# Fitting a nanobody to a PIN domain

How can one binder satisfy acidic, polar and oily side chains that lie side by side? Charged and polar groups need partners when they lose their water, while hydrocarbon needs a close fit. A mostly helical site on a PIN domain protein from Actinomycetes poses this problem. All structures and outcomes here are computed predictions, and none comes from an experiment.

Target sequence: MTQLPLFDTSALLAFIYEEPGADHVEQHLSDGGMISAVNWSELGQKILHQNLGWANISQQLKAVGLIVQPVTEEDAEVAALLWEAGDGLSIADRLCLSMGQRLGVPIITADKAWAKFPGVTVIR

Starting nanobody: QLQLVESGGGLVQAGGSLRLSCTASGSLKYMGWFRQGPGKEREFVAVIKTSTGLMYYVDSVKGRFTISRDNAKNTLYLQMNSLKSEDTAVYYCAAYGSHSGTGAYWGKGTRVTVSS

Here is the predicted structure of the unmutated complex.
Amino acid sequence: MTQLPLFDTSALLAFIYEEPGADHVEQHLSDGGMISAVNWSELGQKILHQNLGWANISQQLKAVGLIVQPVTEEDAEVAALLWEAGDGLSIADRLCLSMGQRLGVPIITADKAWAKFPGVTVIR
Amino acid sequence: QLQLVESGGGLVQAGGSLRLSCTASGSLKYMGWFRQGPGKEREFVAVIKTSTGLMYYVDSVKGRFTISRDNAKNTLYLQMNSLKSEDTAVYYCAAYGSHSGTGAYWGKGTRVTVSS
Repeated sequence: MTQLPLFDTSALLAFIYEEPGADHVEQHLSDGGMISAVNWSELGQKILHQNLGWANISQQLKAVGLIVQPVTEEDAEVAALLWEAGDGLSIADRLCLSMGQRLGVPIITADKAWAKFPGVTVIR
Repeated sequence: QLQLVESGGGLVQAGGSLRLSCTASGSLKYMGWFRQGPGKEREFVAVIKTSTGLMYYVDSVKGRFTISRDNAKNTLYLQMNSLKSEDTAVYYCAAYGSHSGTGAYWGKGTRVTVSS
């Protein structure tokens, strides 16, 4: 049984802009995938800031198989425990990591700095 | 400059079928269909990734609409079955290089009206 992977914002940006790794993101999305609501908001903010059509981009992502997942109190508490000074991880990054841990699913990212975490696939 | 010309729109009763065509002077990575209903913004319907043939649909048309492409003719099709009144819209053919939609080319559209 294949579990649905969890994507961070960087992986979806690579897919949207056809950056290196976009085909790997698409391959992982082909049977469906997840994104935390916080990463979804971050993605939306970046697309809106660039004056791109968020409504159509979000519909296309959902058509490819992406499902937005709510963040829980447990995710927030684990994300707080993950914080380390100088680590460079945003709150959205730590919530993604904590959600992946809670759901027991692989995490897909374009950020090489995440390679040190268990269960993370870097697409570049 | 890439040019796109749609045809095949018309008036059809609910439950009926139409096939839309889009003749293109070339192609980009994504070739697709969008639609704009009365008083609404243009919305995604279906797309083909030209290099792989992978096809994606908005949920509201899955199982009813089929996108296809004739590479030899540079022609994109949309087969619309089991049409509903909410499918009433101007349908646009589009060509674009990424899901960002930057630099997209658009046709002028073809009108589909679904009557009850």

Numbering runs sequentially along each chain. Each round makes one mutation in the parent, the best nanobody so far. CDR1, CDR2 and CDR3 are its variable loops.

## Tyrosines around CDR1 and CDR2

Problem 1. What does Tyr56Phe, at the edge of CDR2, do?

Solution. It ranks far lower than the parent. Tyr56 hydrogen-bonds to target Glu26 and rests against target Ala63 and Val64, whereas the variant cannot be placed reliably. Only the hydroxyl is removed, so its bond probably matters.

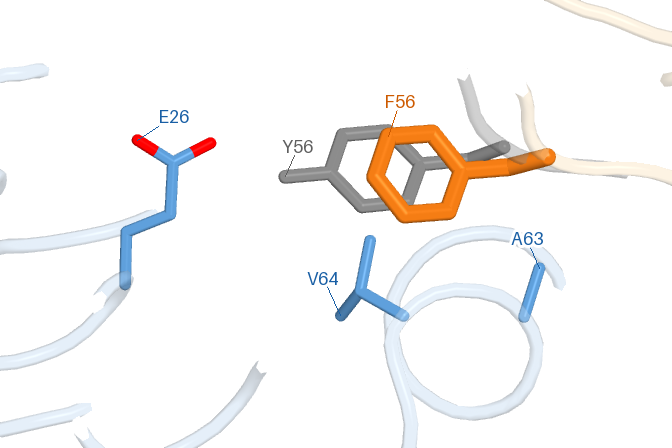
Tyr56Phe near target Glu26, Ala63 and Val64, with the old side chain gray, the new one orange and target residues blue. Only one of the repeated predictions is pictured each time, with dashes for its possible hydrogen bonds; the text counts only contacts that most of the models share.

Problem 2. How does Tyr30Lys fare in CDR1?

Solution. The predicted effect is strongly negative. Tyr30 lies against target Glu18 and hydrogen-bonds to it. Lysine could in principle pair with that acid, but no dependable complex emerges.

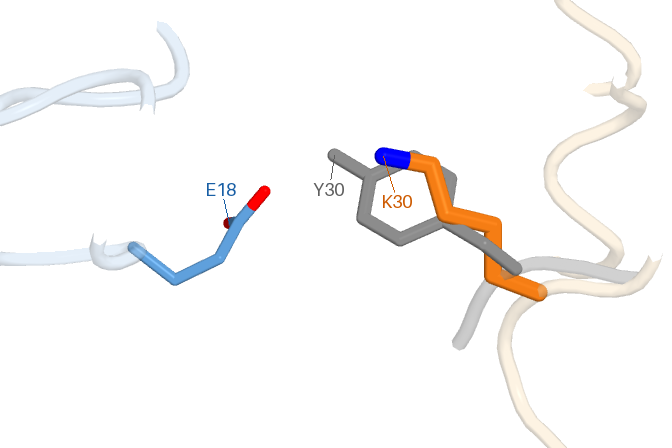
Tyr30Lys overlaid on the parent's pose, beside target Glu18.

Problem 3. What about a positive charge at the CDR2 edge, Tyr56Lys?

Solution. This variant is far inferior by the score, and its placement is uncertain. Lysine complements the charge of target Glu26 but presumably cannot cover target Ala63 and Val64 as the ring does.

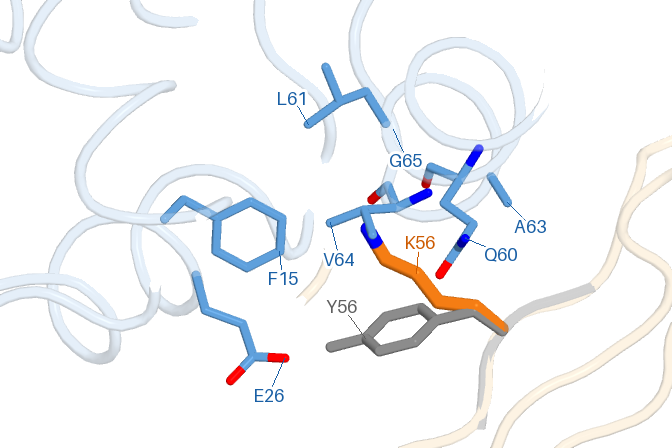
Tyr56Lys overlaid on the parent's pose, with target residues including Glu26, Ala63 and Val64.

## The CDR3 loop

Problem 4. What follows when Ser98Gly removes a side chain?

Solution. It is expected to hurt greatly. Ser98 touches target Tyr17 and Glu18, while the variant has no trustworthy pose. Glycine may both sacrifice that contact and loosen the loop.

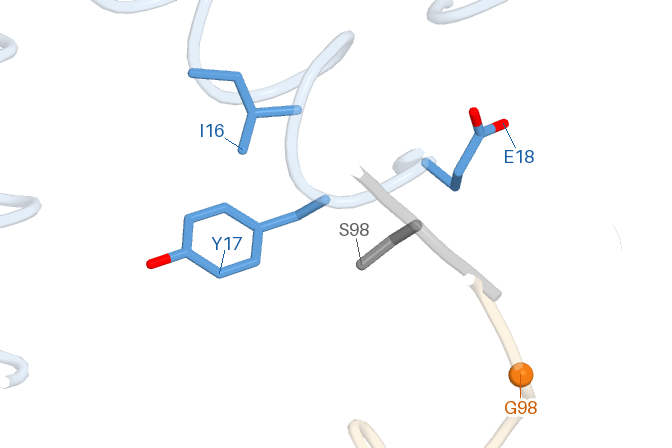
Ser98Gly overlaid on the parent's pose, near target Ile16, Tyr17 and Glu18.

Problem 5. How does the much larger side chain of Ser100Trp compare?

Solution. It ranks much lower. Ser100 sits against target Tyr17 and shares a backbone hydrogen bond with target Ile16. With tryptophan the arrangement becomes uncertain, perhaps because its bulk prevents this close approach.

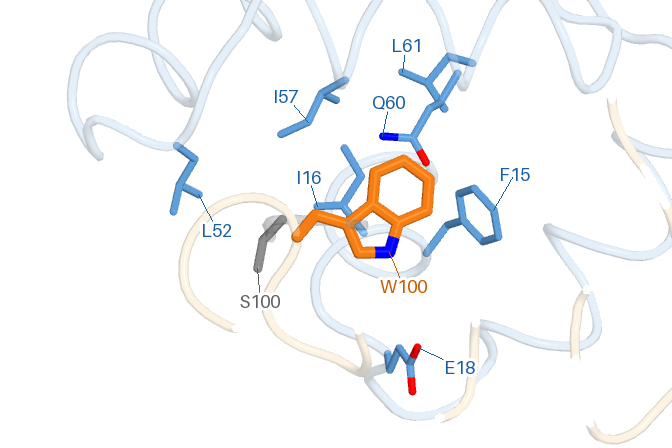
Ser100Trp among target residues including Ile16, Leu52 and Ile57.

Problem 6. What does His99Leu do between those serines?

Solution. It ranks far higher and becomes the parent. Leucine keeps histidine's packing against target Phe15 and Ile16 and the backbone bond to Ile16, but trades a hydrogen bond to target Gln60 for packing. A nonpolar side chain seems better suited to this oily patch.

Elsewhere, binder Tyr96 settles against Gln60 and binder Ser98 gains a hydrogen bond to the Ile16 backbone, while binder Tyr30 loses its packing with target Glu18.

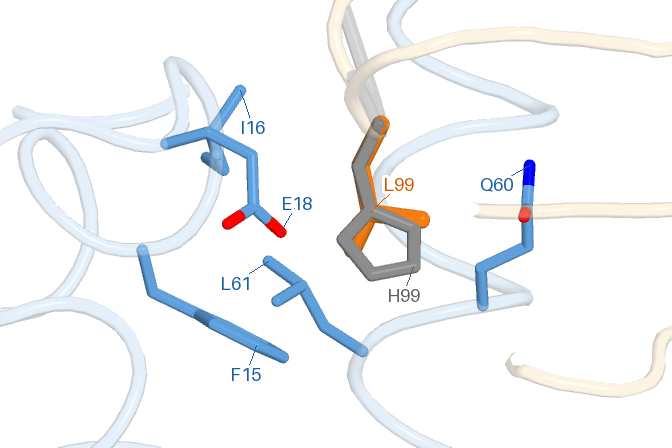
His99Leu with target Phe15, Ile16, Glu18, Gln60 and Leu61.

Problem 7. How does Leu99Asn, similar in size but polar, fare?

Solution. It is predicted to destabilize the complex severely. Leucine's fit against target Phe15, Ile16 and Gln60 gives way to an unreliable pose, suggesting that size without nonpolar character is insufficient.

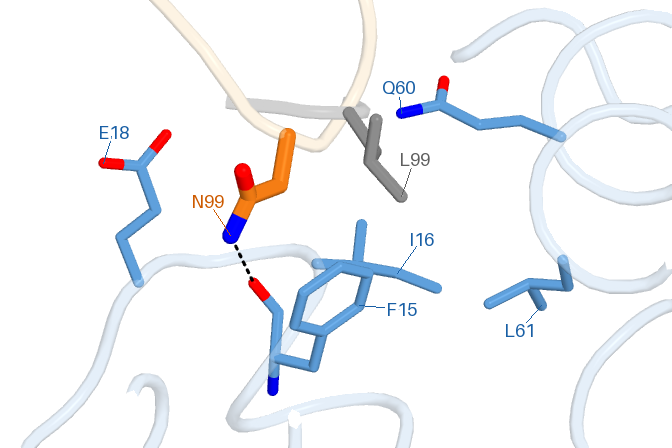
Leu99Asn near target residues including Phe15, Ile16 and Gln60.

Problem 8. What is the effect of Ser100Phe on this parent?

Solution. The variant is much inferior by the score. Serine's contacts with target Ile16 and Tyr17 have no credible counterpart in the model. As with tryptophan, the ring may crowd the loop.

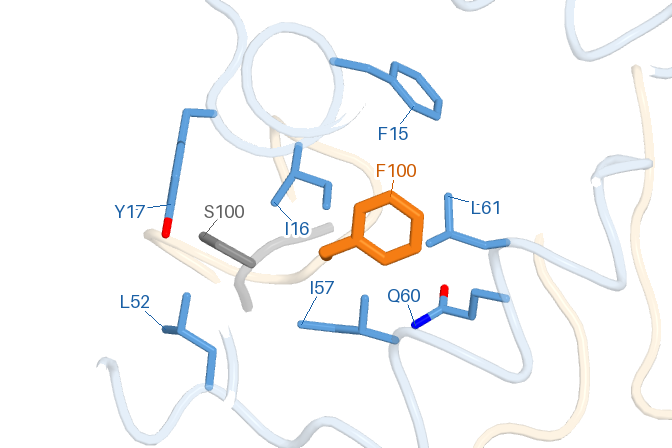
Ser100Phe amid target residues including Ile16, Tyr17 and Leu52.

## The polar rim

Problem 9. Does Leu54Arg in CDR2 raise or lower the ranking?

Solution. It ranks higher and is carried forward. Leucine only grazes target Glu26, whereas arginine hydrogen-bonds to target Ser30. A long, positive side chain plausibly suits this polar, acidic edge.

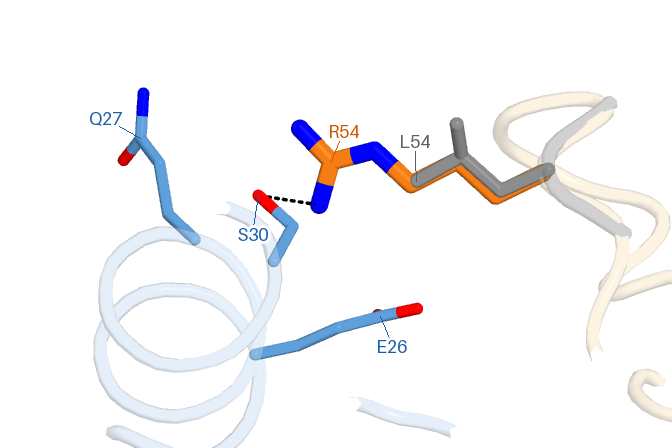
Leu54Arg beside target Glu26, Gln27 and Ser30.

Problem 10. How does Tyr30Lys fare with Leu99 and Arg54 in place?

Solution. The predicted effect is negative. This time the complex can be modelled, and a salt bridge to target Glu18 replaces tyrosine's hydrogen bond. However, binder Lys49 loses its own bridge to Glu18, so the lysines may compete.

Binder Phe34 also leaves target Asn56, and binder Ser100 touches target Leu52 but loses its backbone bond to target Ile16. A new salt bridge has to be weighed against everything it disturbs.

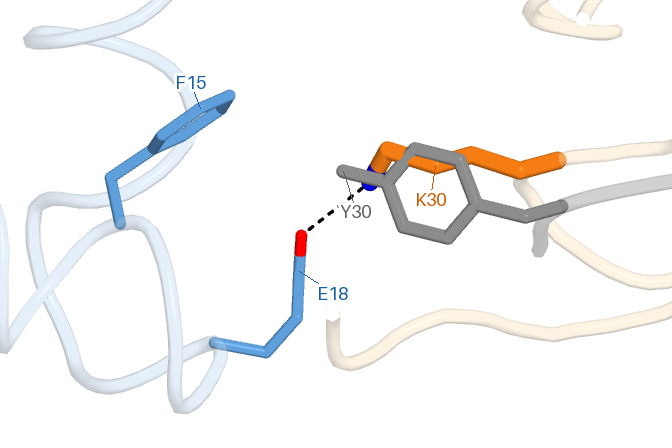
Tyr30Lys with target Phe15 and Glu18.

## CDR3 and its surroundings

Problem 11. What happens when Leu99His restores the starting residue?

Solution. The design ranks far lower. Histidine regains its hydrogen bond to target Gln60, but binder Lys49 loses its bridge to target Glu18, and binder Arg54 its bond to target Ser30. This supports a preference for nonpolar packing at position 99.

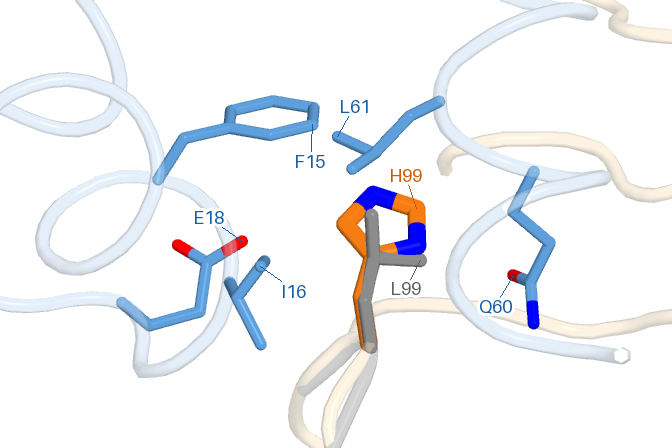
Leu99His near target residues including Phe15, Ile16 and Gln60.

Problem 12. What comes of adding a side chain through Gly97Leu?

Solution. It is expected to hurt. Either residue only brushes target Glu18, and binder Leu99 even gains contact with target Leu61. The contacts do not explain this result.

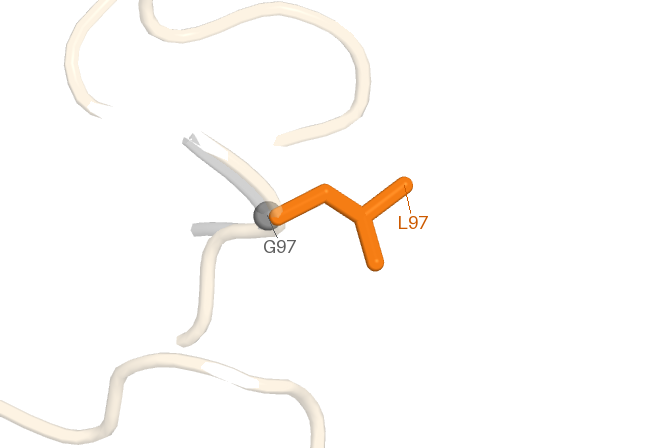
Gly97Leu, with no target residue near enough to draw.

Problem 13. How does the flexible side chain of Ser100Met compare?

Solution. It is inferior by the score. Methionine reaches target Ile16, Tyr17, Ile47 and Gln50, and binder Tyr30 and Arg54 gain packing too. Yet binder positions 98 and 100 both lose their hydrogen bonds to the Ile16 backbone, which probably outweighs the added contact.

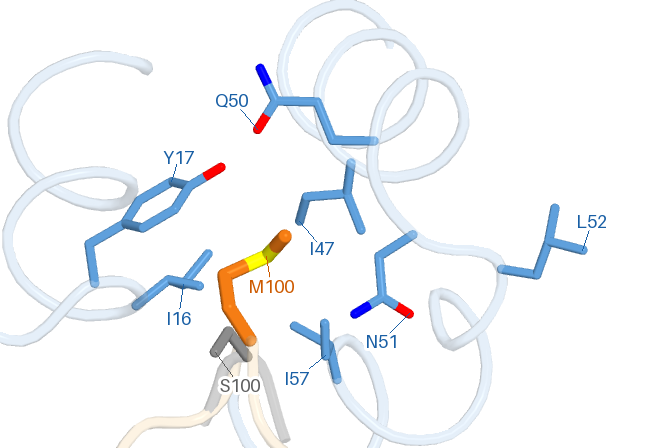
Ser100Met among target residues including Ile16, Tyr17, Ile47 and Gln50.

## Around the acidic cluster

Problem 14. Lys49Arg keeps a positive charge in CDR2. What is its effect?

Solution. The predicted effect is positive, and the variant becomes the parent. Arginine retains lysine's salt bridges to target Glu18, Asp23 and Glu26 and adds packing against target Phe15. Binder Thr52 now touches and hydrogen-bonds to Glu26, and binder Tyr30 again rests against Glu18. Arginine's broad, flat tip may suit a spot where acids adjoin an aromatic ring.

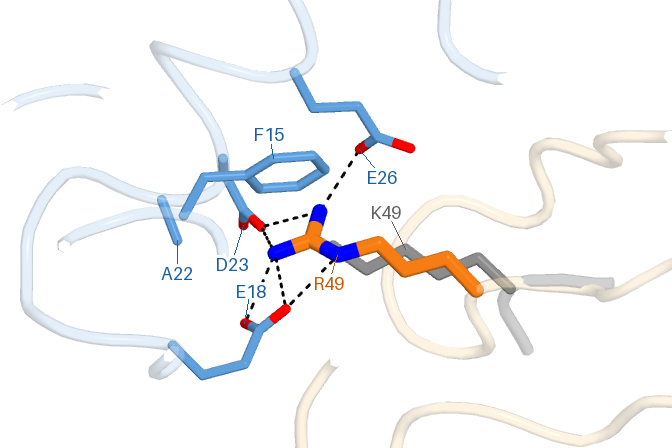
Lys49Arg with target Phe15, Glu18, Ala22, Asp23 and Glu26.

Problem 15. What does Lys29Phe do in CDR1?

Solution. It is predicted to destabilize the complex greatly. Both residues contact target Glu18, but only lysine forms a salt bridge. No other contact changes, so the missing charge is the likely cause.

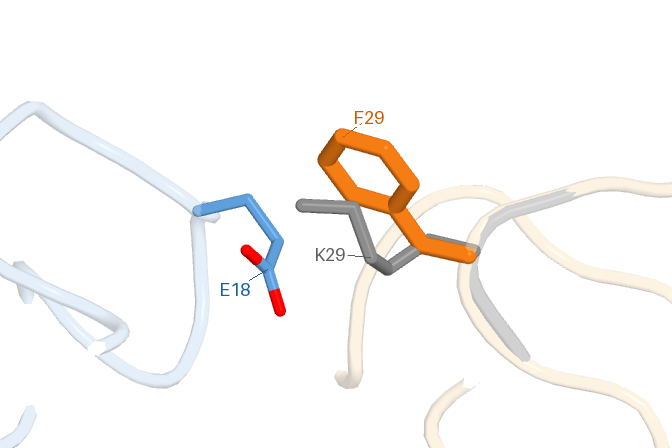
Lys29Phe beside target Glu18.

Problem 16. How does a positive charge in CDR3, Ser98Arg, fare?

Solution. It ranks lower. Arginine still meets target Tyr17 and Glu18, but forms no salt bridge and gives up serine's hydrogen bond to the backbone of target Ile16. Binder Tyr96 also loses packing with target Gln60. The short hydroxyl side chain seems the better fit.

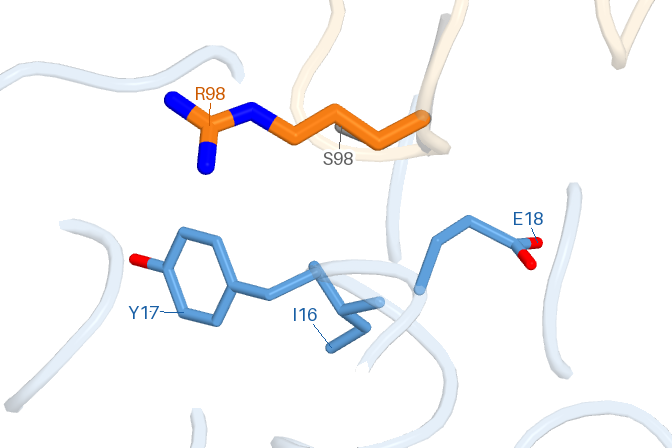
Ser98Arg near target Ile16, Tyr17 and Glu18.

Problem 17. What does Ser98Gly do in the present parent?

Solution. It is expected to hurt. Glycine scarcely reaches target Ile16 and Glu18, and the hydrogen bonds from binder positions 98 and 100 to Ile16 both disappear. Binder Ser51 gains a hydrogen bond to target Asp23, and binder Arg54 bridges to target Glu26 and touches target Ser30, apparently without making up the loss.

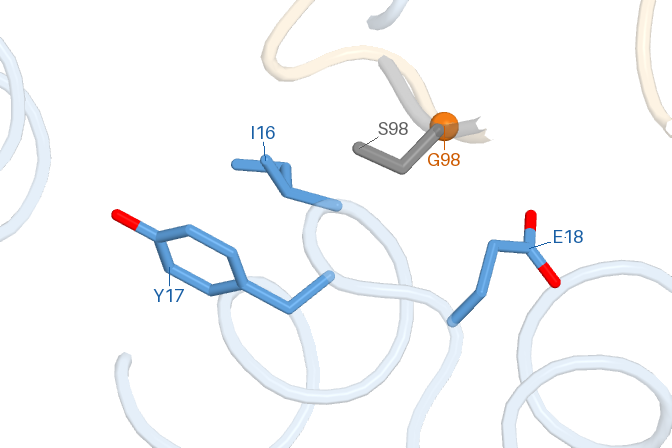
Ser98Gly with target Ile16, Tyr17 and Glu18.

## The whole interface

The best design comes from round 14 and carries His99Leu, Leu54Arg and Lys49Arg. It ranks far higher than the start, and its interface is predicted with confidence.

Final nanobody: QLQLVESGGGLVQAGGSLRLSCTASGSLKYMGWFRQGPGKEREFVAVIRTSTGRMYYVDSVKGRFTISRDNAKNTLYLQMNSLKSEDTAVYYCAAYGSLSGTGAYWGKGTRVTVSS

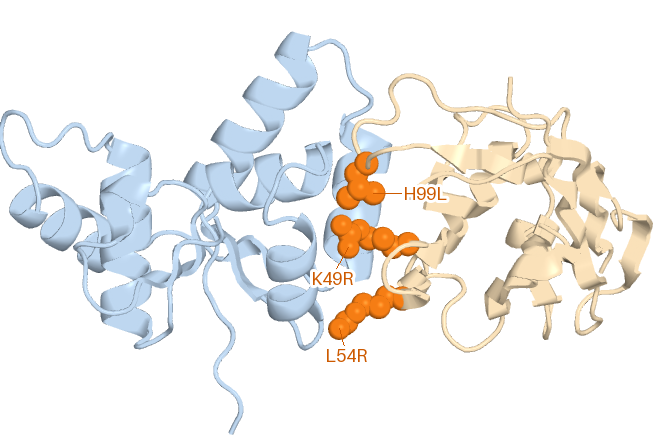
The final complex, with the target pale blue, the binder pale orange and the side chains that differ from the start as orange spheres.

The predictions favor a nonpolar leucine at binder position 99, against target Phe15 and Ile16. They favor small serines on either side, at 98 and 100, which hydrogen-bond to the Ile16 backbone, and glycine over leucine at 97.

Facing the target's Glu18, Asp23 and Glu26, they favor positive charge from binder Lys29 and Arg49, along with tyrosines at 30 and 56 that supply both a ring and a hydroxyl. Arginine is also preferred to leucine at 54, although its partner varies: in the final model it lies against target Glu26, without the bond to target Ser30. Binder Phe34, Arg42, Phe44 and Tyr96 complete the interface along the target helix bearing Asn56 and Gln60, but no round tests them.

The predictions argue against polar replacements at 99, bulk at 100, glycine or arginine at 98, and removing the charge at 29 or the hydroxyl at 56. They also disfavor swapping either Tyr30 or Tyr56 for lysine, even with an acid close by.